A methionine at the very start of the chain marks this binding site on IscA, an iron-binding protein of Fe-S cluster assembly from Actinomycetes. The binder is an antibody Fv. None of these designs has been made or tested, and all structures and binding effects are computed.

Target sequence: MLVFTPTAIEVVRTITSAEGVPDGSGLRIAATTDGGQPGALEMSITPGPEEDDQVLAGEGTHVFLDPLAAVYLDDKILDAEVTDDGQVAFALGEQQQDQTPEAQA

Starting design: VH: EVQLVQSGAEVKKPGSSVKVSCKASGGTFSEFYISWVRQAPGQGLEWMGVIQVFFSIRNYAQKFQGRVTITADESTSTAYMELSSLRSEDTAVYYCARVGPEAASSFAFDYWGQGTLVTVSS VL: NFMLTQPHSVSESPGKTVTISCTRSSGSITSRYVQWYQQRPGSAPTTVIYDDNKRPSGVPDRFSGSIDSSSNSASLTISGLKTEDEADYYCQSYDPSNQEIVFGGGTKLTVL

Folding the sequences together gives this model.
Amino acid sequence: MLVFTPTAIEVVRTITSAEGVPDGSGLRIAATTDGGQPGALEMSITPGPEEDDQVLAGEGTHVFLDPLAAVYLDDKILDAEVTDDGQVAFALGEQQQDQTPEAQA
Amino acid sequence: EVQLVQSGAEVKKPGSSVKVSCKASGGTFSEFYISWVRQAPGQGLEWMGVIQVFFSIRNYAQKFQGRVTITADESTSTAYMELSSLRSEDTAVYYCARVGPEAASSFAFDYWGQGTLVTVSS
Amino acid sequence: NFMLTQPHSVSESPGKTVTISCTRSSGSITSRYVQWYQQRPGSAPTTVIYDDNKRPSGVPDRFSGSIDSSSNSASLTISGLKTEDEADYYCQSYDPSNQEIVFGGGTKLTVL
């Protein structure tokens, strides 16, 4: 399953409840359709899900995953950072380990 | 410090359901991952499922799929595990445990509840 | 999917060192982190090792974890054994193919 860091949950809650954002809006994550393989992900704030999106709902906060993104993200960690100028940057990490413990920091 | 306090022991008849509670204190409950693990008498640990509280993202062990329901209530900081169609083999101590936020990628537990004995007797 | 196999029991004298193994049946032990839990009789489990070799705060440094890729196993090593170390010990990892948390069968440690 997709894992959210505490910071990612807080950031998604904040950006979807900002002034001027309609109720029911969420962070939408969509994969590119090139060859049916995940080449890149697009993230945007949308007022609602598309027809086949997986919907993750909390209090006043939503995440919408298109079907390709949902499959791709199933083994990922979603993290977020707020930069010095107030911009939000999302980052993906792997849940898997490929190395011995000494290779991990 | 996080604490997980579970509901008291229960005695159930075969074919009934049980709902065990796990109340969290400390930390930010909406950010928690809460797992349920059971242990039959004299036996090992068996994972049942997990919930991410804020988004209600659930994942169940295949063995319990269709019988287990894991829920959470943010207003009371309480997670629940409901097991239906009880059999004598479901007699066990049921634990809740938190997946540590620094270990979320490894699914390591950092805090455990005290356990709830559920006895299913015919 | 895979299983984690532990010896059923181990015993050793106070002050000595014991090693408890955890062998993965298929796929590489290094593909996912291994955790270790201690369970004293009548008590809930507690975490003694996470992420292969890290100790939670309050766990003595005589507890250590290691990985051996050649035997496809993890090990919990307890040095300077104390009578309070007498417990059941479980290894744990994650199976991404089934999206399930997997426990080893458990090892009873007796301190004689």
């Amino acid at each position: 399953m997709l894992v959210f860091t505490p910071t990612a949950i807080e950031v998604v809650r904040t950006i979807t409840s900002a002034e001027g954002v309609p109720d029911g809006s969420g962070l939408r994550i969509a994969a590119t359709t090139d060859g049916g393989q995940p080449g890149a992900l697009e993230m945007s704030i949308t007022p609602g899900p598309e027809e086949d999106d997986q919907v993750l709902a909390g209090e006043g906060t939503h995440v919408f995953l298109d079907p390709l993104a949902a499959v791709y993200l199933d083994d990922k960690i979603l993290d977020a950072e707020v930069t010095d100028d107030g911009q939000v940057a999302f980052a993906l990490g792997e849940q898997q380990q490929d190395q011995t413990p000494e290779a991990q920091a | 410090e996080v604490q997980l306090v579970q509901s008291g022991a229960e005695v159930k008849k075969p074919g009934s359901s049980v709902k065990v509670s796990c109340k969290a204190s400390g930390g930010t409950f909406s950010e928690f991952y809460i797992s349920w693990v059971r242990q039959a008498p004299g036996q090992g640990l068996e994972w049942m499922g997990v919930i991410q509280v804020f988004f209600s993202i659930r994942n169940y062990a295949q063995k319990f799929q269709g019988r287990v329901t894991i829920t959470a209530d943010e207003s009371t900081s309480t997670a629940y595990m409901e097991l239906s169609s009880l059999r004598s083999e479901d007699t066990a101590v049921y634990y809740c445990a938190r997946v540590g936020p620094e270990a979320a990628s490894s699914f390591a537990f950092d805090y455990w509840g005290q356990g709830t004995l559920v006895t299913v007797s015919s | 999917n895979f299983m984690l196999t532990q010896p059923h029991s181990v015993s050793e004298s106070p002050g000595k060192t014991v090693t408890i193994s955890c062998t993965r049946s298929s796929g590489s032990i290094t593909s996912r982190y291994v955790q270790w839990y201690q369970q004293r009789p009548g008590s809930a489990p507690t975490t003694v090792i996470y992420d292969d070799n890290k100790r939670p705060s309050g766990v003595p440094d005589r507890f250590s974890g290691s990985i051996d890729s050649s035997s496809n196993s993890a090990s919990l090593t307890i040095s300077g054994l104390k009578t309070e170390d007498e417990a059941d010990y479980y290894c744990q990892s994650y199976d991404p193919s089934n999206q399930e948390i997997v426990f080893g069968g458990g090892t009873k440690l007796t301190v004689l």

Antibody residues are marked heavy or light and numbered sequentially along each chain; unmarked residues, such as Met1, belong to the target. Each design is built from and compared with the reference, the best design so far.

Light Ser31, in CDR-L1, shares a backbone-to-backbone hydrogen bond with Gln97. What is the net effect of changing light serine 31 to isoleucine?

Prediction: Essentially no net effect on binding, so the starting design remains the reference. The hydrogen bond persists, probably because it does not depend on the side chain.

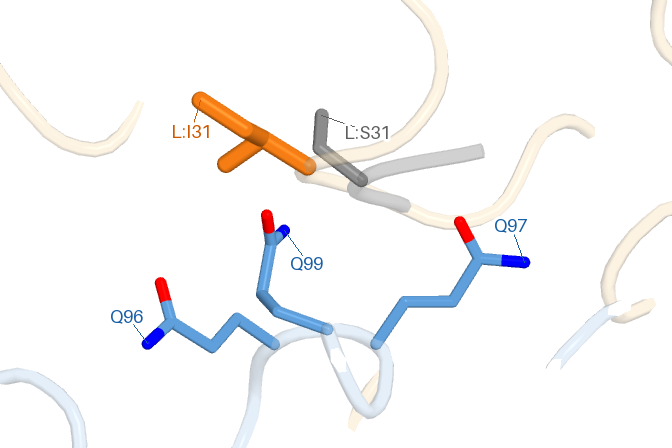
Light serine 31 (gray) to isoleucine (orange), with target Gln96, Gln97 and Gln99 in blue. Dashes in these pictures mark polar contacts in a single prediction; the discussion ignores those that don't recur across predictions.

Heavy Glu31, in CDR-H1, rests against Pro6 and Ile9, near the like charge of Glu10. How does changing heavy glutamate 31 to serine alter the interaction?

Prediction: The interaction is greatly diminished. The complex cannot be modelled with confidence, so its contacts are unknown. Serine may be too small to cover this helical patch.

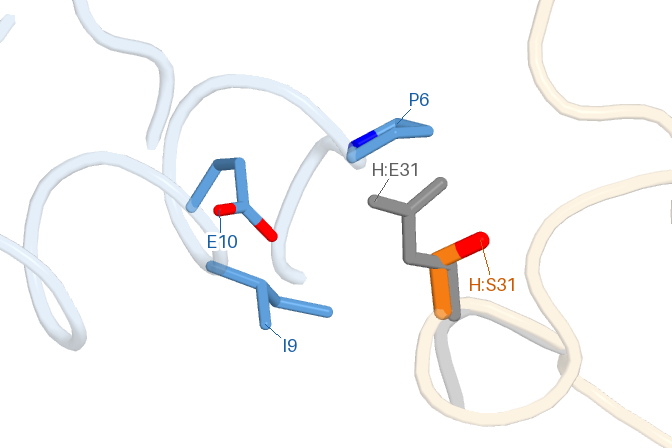
Heavy glutamate 31 to serine, with target Pro6, Ile9 and Glu10.

Light Pro96, in CDR-L3, has no lasting contact with the target. Would light proline 96 to valine be an affinity-maturing substitution?

Prediction: Yes, it matures affinity, and this design becomes the reference. The valine lies against Gln96, while heavy Glu31 loses contact with Ile9. Its branched side chain may supply packing that the proline ring cannot.

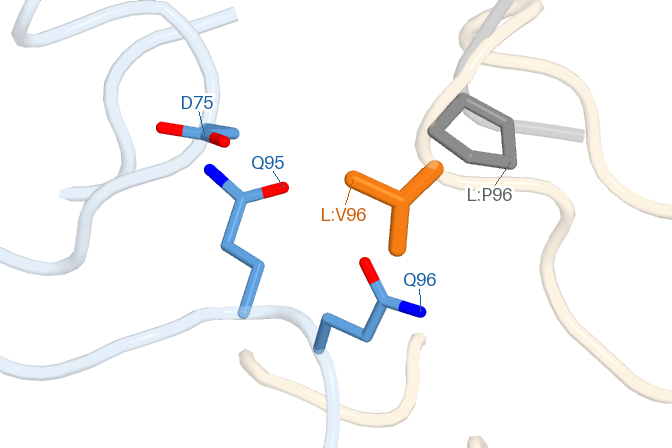
Light proline 96 to valine, with target Asp75, Gln95 and Gln96.

Heavy Ile57, in CDR-H2, contacts Met1, Phe4 and Leu56, and heavy Ser105, in CDR-H3, contacts Ile77. Is binding up, down or flat after changing heavy isoleucine 57 to proline and heavy serine 105 to tryptophan?

Prediction: Down. The proline only grazes Met1 and Leu56, while the tryptophan covers Ile77 and Gln95. New contacts elsewhere, including heavy Phe55 with Val12, do not rescue the design. This pair alone cannot show which substitution is responsible.

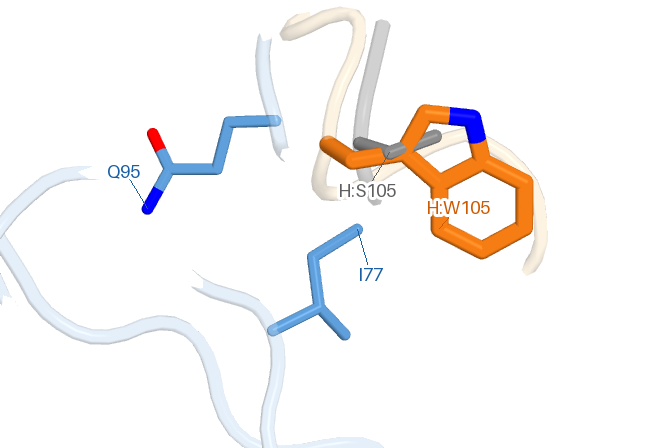
Heavy serine 105 to tryptophan, with target Ile77 and Gln95.

The reference still has heavy Ile57 against Met1, Phe4 and Leu56. Would passing over heavy isoleucine 57 to proline, on its own, mean missing a better binder?

Prediction: No, binding declines sharply. The proline keeps only Met1, and the antibody shifts on the target. Proline restricts the backbone and lacks an amide hydrogen, so it may distort CDR-H2. The milder loss in the preceding design suggests that tryptophan partly compensates there.

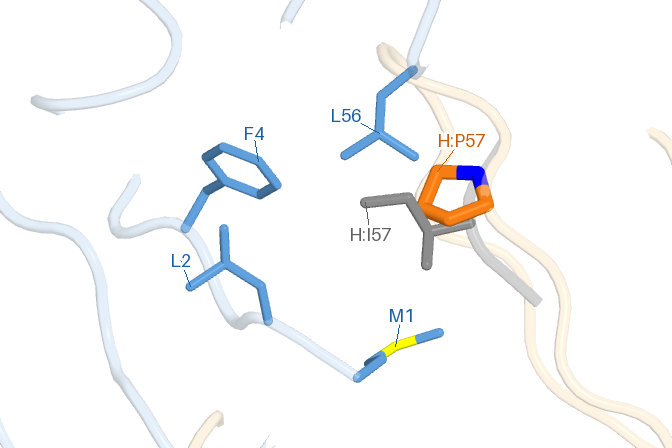
Heavy isoleucine 57 to proline, with target Met1, Leu2, Phe4 and Leu56.

Heavy Pro101, in CDR-H3, just brushes Pro6. Does changing heavy proline 101 to isoleucine give stronger predicted binding?

Prediction: No, this design appears to bind more weakly. The isoleucine also only brushes Pro6. Elsewhere, heavy Phe32 meets Pro6 and light Val96 meets Gln95, but heavy Tyr33 loses Met1. The proline may matter chiefly for the shape of its loop.

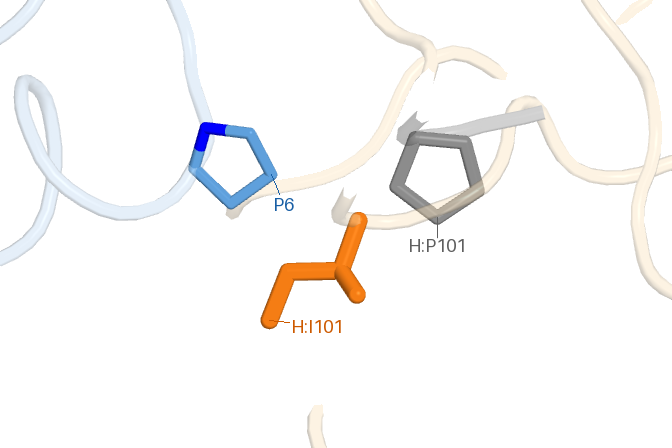
Heavy proline 101 to isoleucine, with target Pro6.

Heavy Ile57 sits on the nonpolar cluster of Met1, Phe4 and Leu56. What is the net effect of changing heavy isoleucine 57 to threonine?

Prediction: A net gain in binding, giving a new reference. The threonine contacts only Met1, but heavy Asn59 now reaches Met1 too, and light Gln99 adds a hydrogen bond to the Asp74 backbone. Unlike proline, threonine keeps isoleucine's branching and backbone amide hydrogen, which may preserve the loop while its smaller size lets neighbours settle.

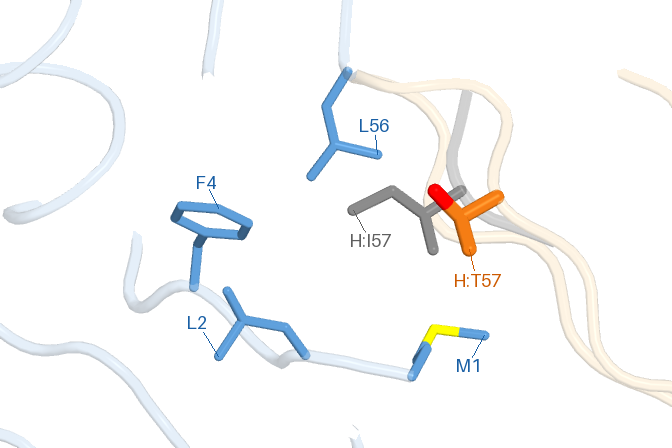
Heavy isoleucine 57 to threonine, with target Met1, Leu2, Phe4 and Leu56.

Heavy Ser105 now skims Ile77, Glu94, Gln95 and Gln96, and light Asn53, in CDR-L2, skims Glu102 and Ala103. How do heavy serine 105 to isoleucine and light asparagine 53 to valine together alter the interaction?

Prediction: The interaction is diminished. The isoleucine presses against Ile77 and Gln95, the valine finds no consistent partner, and heavy Thr57 loses Met1. The cost cannot be assigned to either substitution alone.

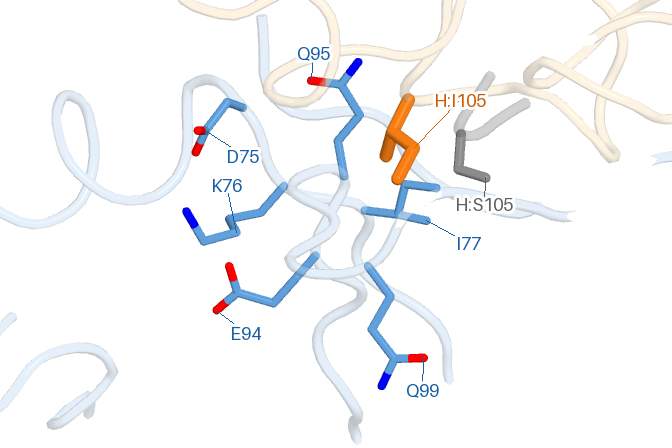
Heavy serine 105 to isoleucine, with target residues including Ile77, Glu94 and Gln95.

Heavy Phe107, in CDR-H3, leans on Val3. Would heavy phenylalanine 107 to tyrosine mature affinity?

Prediction: No, it erodes affinity. The tyrosine makes only glancing contact with Met1, Val3 and Gln95. Light Arg32 gains a salt bridge with Asp75, but heavy Asn59 loses Met1 and light Gln99 loses its bond to the Asp74 backbone. The added hydroxyl may fit poorly beside nonpolar Val3.

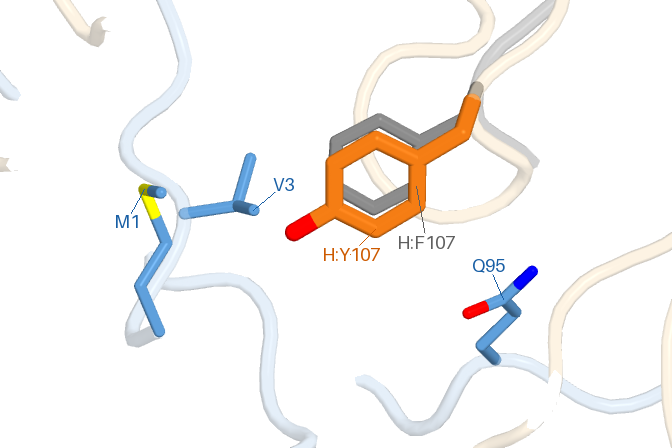
Heavy phenylalanine 107 to tyrosine, with target Met1, Val3 and Gln95.

Heavy Phe54, in CDR-H2, nestles among Ile9, Arg13, Gly58, Glu59 and Thr61. Is binding up, down or flat after changing heavy phenylalanine 54 to tyrosine?

Prediction: Far down. The tyrosine hydrogen-bonds to Thr61 and keeps those neighbours except Glu59, but the antibody shifts, and heavy Thr57 trades Met1 for Leu56. Making room for the hydroxyl probably costs more than its bond returns.

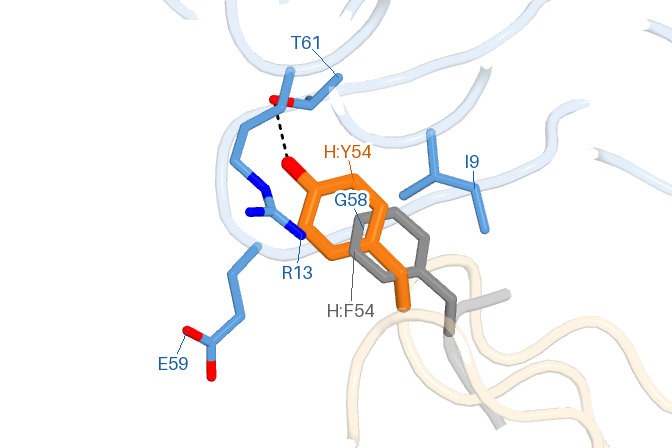
Heavy phenylalanine 54 to tyrosine, with target Ile9, Arg13, Gly58, Glu59 and Thr61.

Heavy Ala104, in CDR-H3, scarcely reaches Val3 and Ile77. Would passing over heavy alanine 104 to leucine mean missing a better binder?

Prediction: Yes, this design is expected to bind better and becomes the reference. The leucine settles against Val3 and Thr5, although heavy Thr57 and heavy Asn59 lose Met1. The longer nonpolar side chain likely fills space that alanine leaves open.

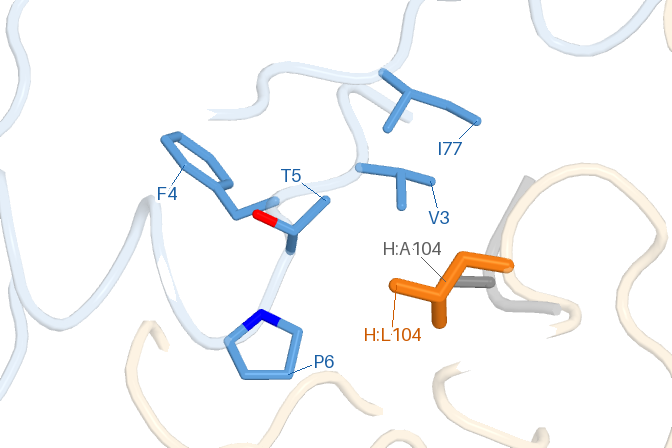
Heavy alanine 104 to leucine, with target Val3, Phe4, Thr5, Pro6 and Ile77.

Heavy Phe55, in CDR-H2, lies against Phe4, Leu56, Ala57 and Val63. Does changing heavy phenylalanine 55 to tyrosine give stronger predicted binding?

Prediction: No, binding appears much weaker. The ring keeps the same partners, so its contacts do not explain the loss. A plausible cause is the cost of burying a hydroxyl among nonpolar side chains.

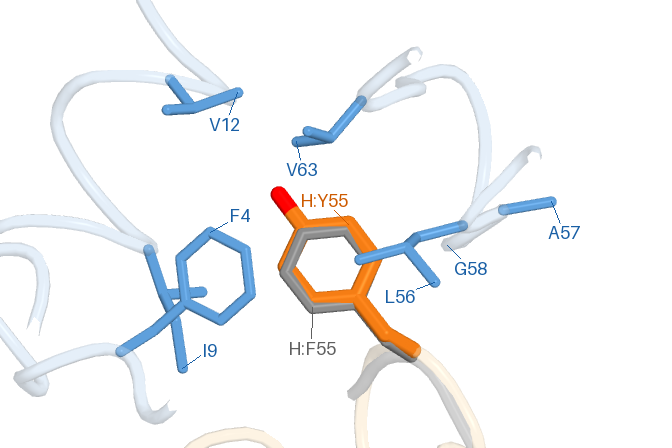
Heavy phenylalanine 55 to tyrosine, with target residues including Phe4, Leu56, Ala57 and Val63.

Heavy Glu31 now touches Pro6, Ile9 and the like-charged Glu10. What is the net effect of changing heavy glutamate 31 to tyrosine?

Prediction: Little or no net effect, and the reference stands. The tyrosine covers Pro6 and Ile9 and hydrogen-bonds to Glu10, while heavy Glu74 loses its packing against Glu59. Taken with the serine result, this suggests that reach matters more than charge here.

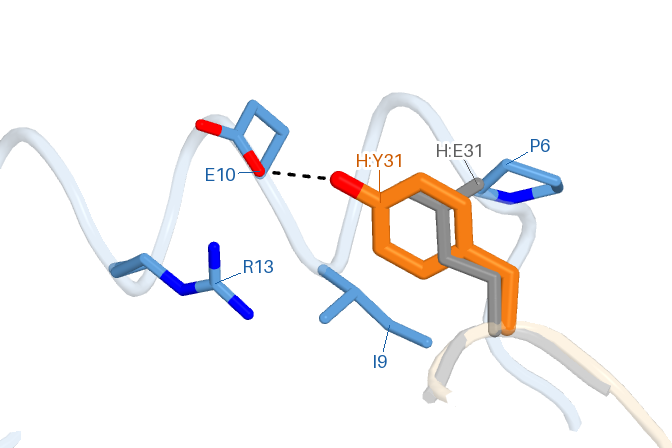
Heavy glutamate 31 to tyrosine, with target Pro6, Ile9, Glu10 and Arg13.

Heavy Ser30, in CDR-H1, makes faint contact with Arg13 and Glu59. How does changing heavy serine 30 to aspartate alter the interaction?

Prediction: The interaction is diminished. The aspartate forms a salt bridge with Arg13, but heavy Phe54 and heavy Glu74 no longer rest against Glu59. Extra negative charge near Glu59 may outweigh the bridge.

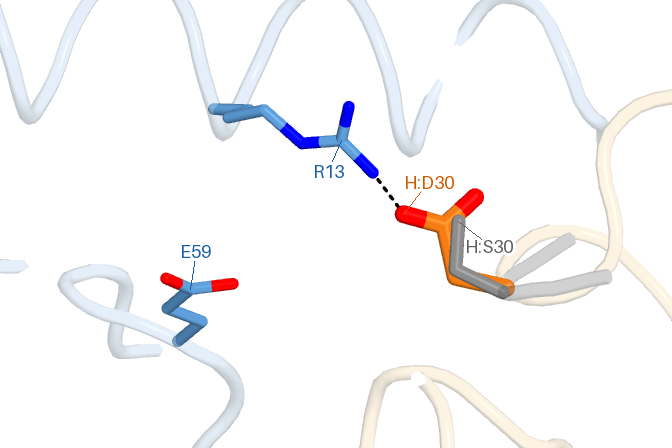
Heavy serine 30 to aspartate, with target Arg13 and Glu59.

Heavy Pro101 still lies just within reach of Pro6. Would heavy proline 101 to glycine count as affinity-maturing?

Prediction: No, it erodes affinity. The glycine has no stable contact, and heavy Leu104 loses Thr5, though heavy Ser105 gains Ile77. Since both larger and smaller replacements fare worse, proline's rigidity probably helps position CDR-H3.

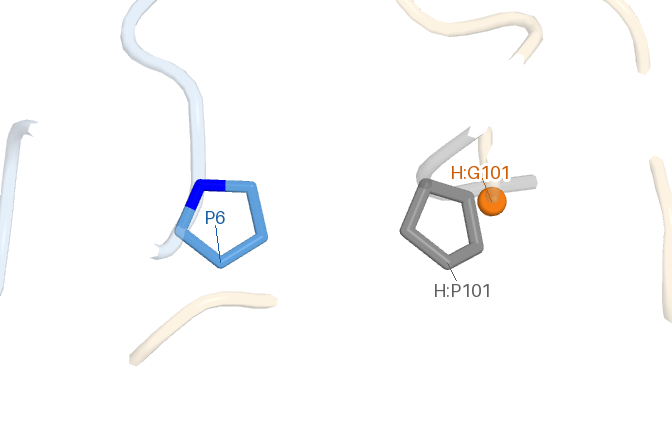
Heavy proline 101 to glycine, with target Pro6.

Heavy Tyr33, in CDR-H1, contacts Met1 and Val3 and hydrogen-bonds to the Phe4 backbone, while heavy Arg58, in CDR-H2, has no regular target partner. Is binding up, down or flat after changing heavy tyrosine 33 to leucine and heavy arginine 58 to threonine?

Prediction: Up, and both substitutions are kept. The leucine retains Val3, which heavy Phe107 loses, and the threonine grazes Met1. Heavy Gln52 now lies against Met1 and hydrogen-bonds to the backbone of Leu2 and Phe4. The smaller leucine may make room for this glutamine, but neither substitution is tried alone.

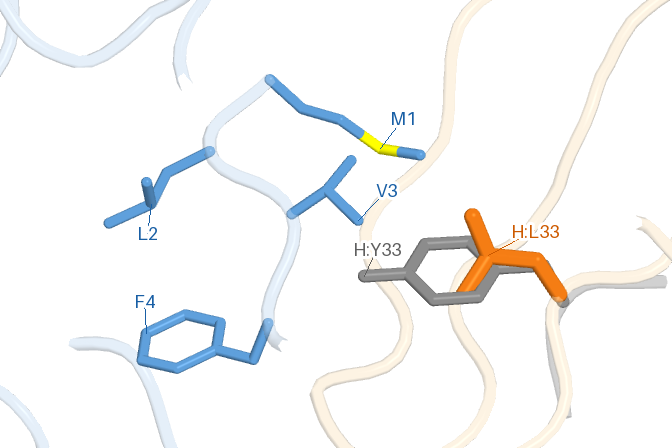
Heavy tyrosine 33 to leucine, with target Met1, Leu2, Val3 and Phe4.

This design is the best overall, with a confidently modelled interface and far better predicted binding than the start. It carries light proline 96 to valine and, on the heavy chain, tyrosine 33 to leucine, isoleucine 57 to threonine, arginine 58 to threonine and alanine 104 to leucine.

Final design: VH: EVQLVQSGAEVKKPGSSVKVSCKASGGTFSEFLISWVRQAPGQGLEWMGVIQVFFSTTNYAQKFQGRVTITADESTSTAYMELSSLRSEDTAVYYCARVGPEALSSFAFDYWGQGTLVTVSS VL: NFMLTQPHSVSESPGKTVTISCTRSSGSITSRYVQWYQQRPGSAPTTVIYDDNKRPSGVPDRFSGSIDSSSNSASLTISGLKTEDEADYYCQSYDVSNQEIVFGGGTKLTVL

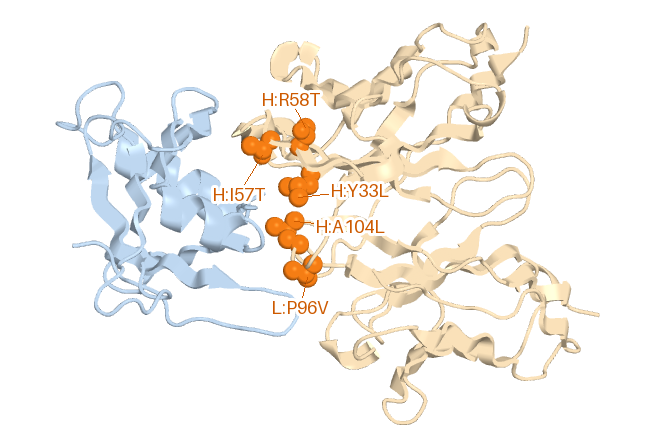
The whole final complex, with the target in pale blue, the binder in pale orange and side chains that differ from the start as orange spheres.

What does this target want from a binder?

The predictions favor phenylalanine at heavy 54, between Ile9 and Thr61, and at heavy 55, against Phe4, Leu56, Ala57 and Val63. Along the target's first residues they favor nonpolar packing combined with backbone hydrogen bonds: heavy Leu104 covers Val3 and Thr5, heavy Gln52 bonds to Leu2 and Phe4, and light Gln99 bonds to Met1 as well as Asp74. Leucine at heavy 33, also on Val3, is favored together with threonine at heavy 58.

Around this core, they favor a side chain at heavy 31 long enough to cover Pro6 and Ile9, threonine at heavy 57, proline at heavy 101 and valine at light 96. They argue against tyrosine at heavy 54, 55 or 107, proline at heavy 57, serine at heavy 31 and aspartate at heavy 30, even where the substitution adds a hydrogen bond or salt bridge.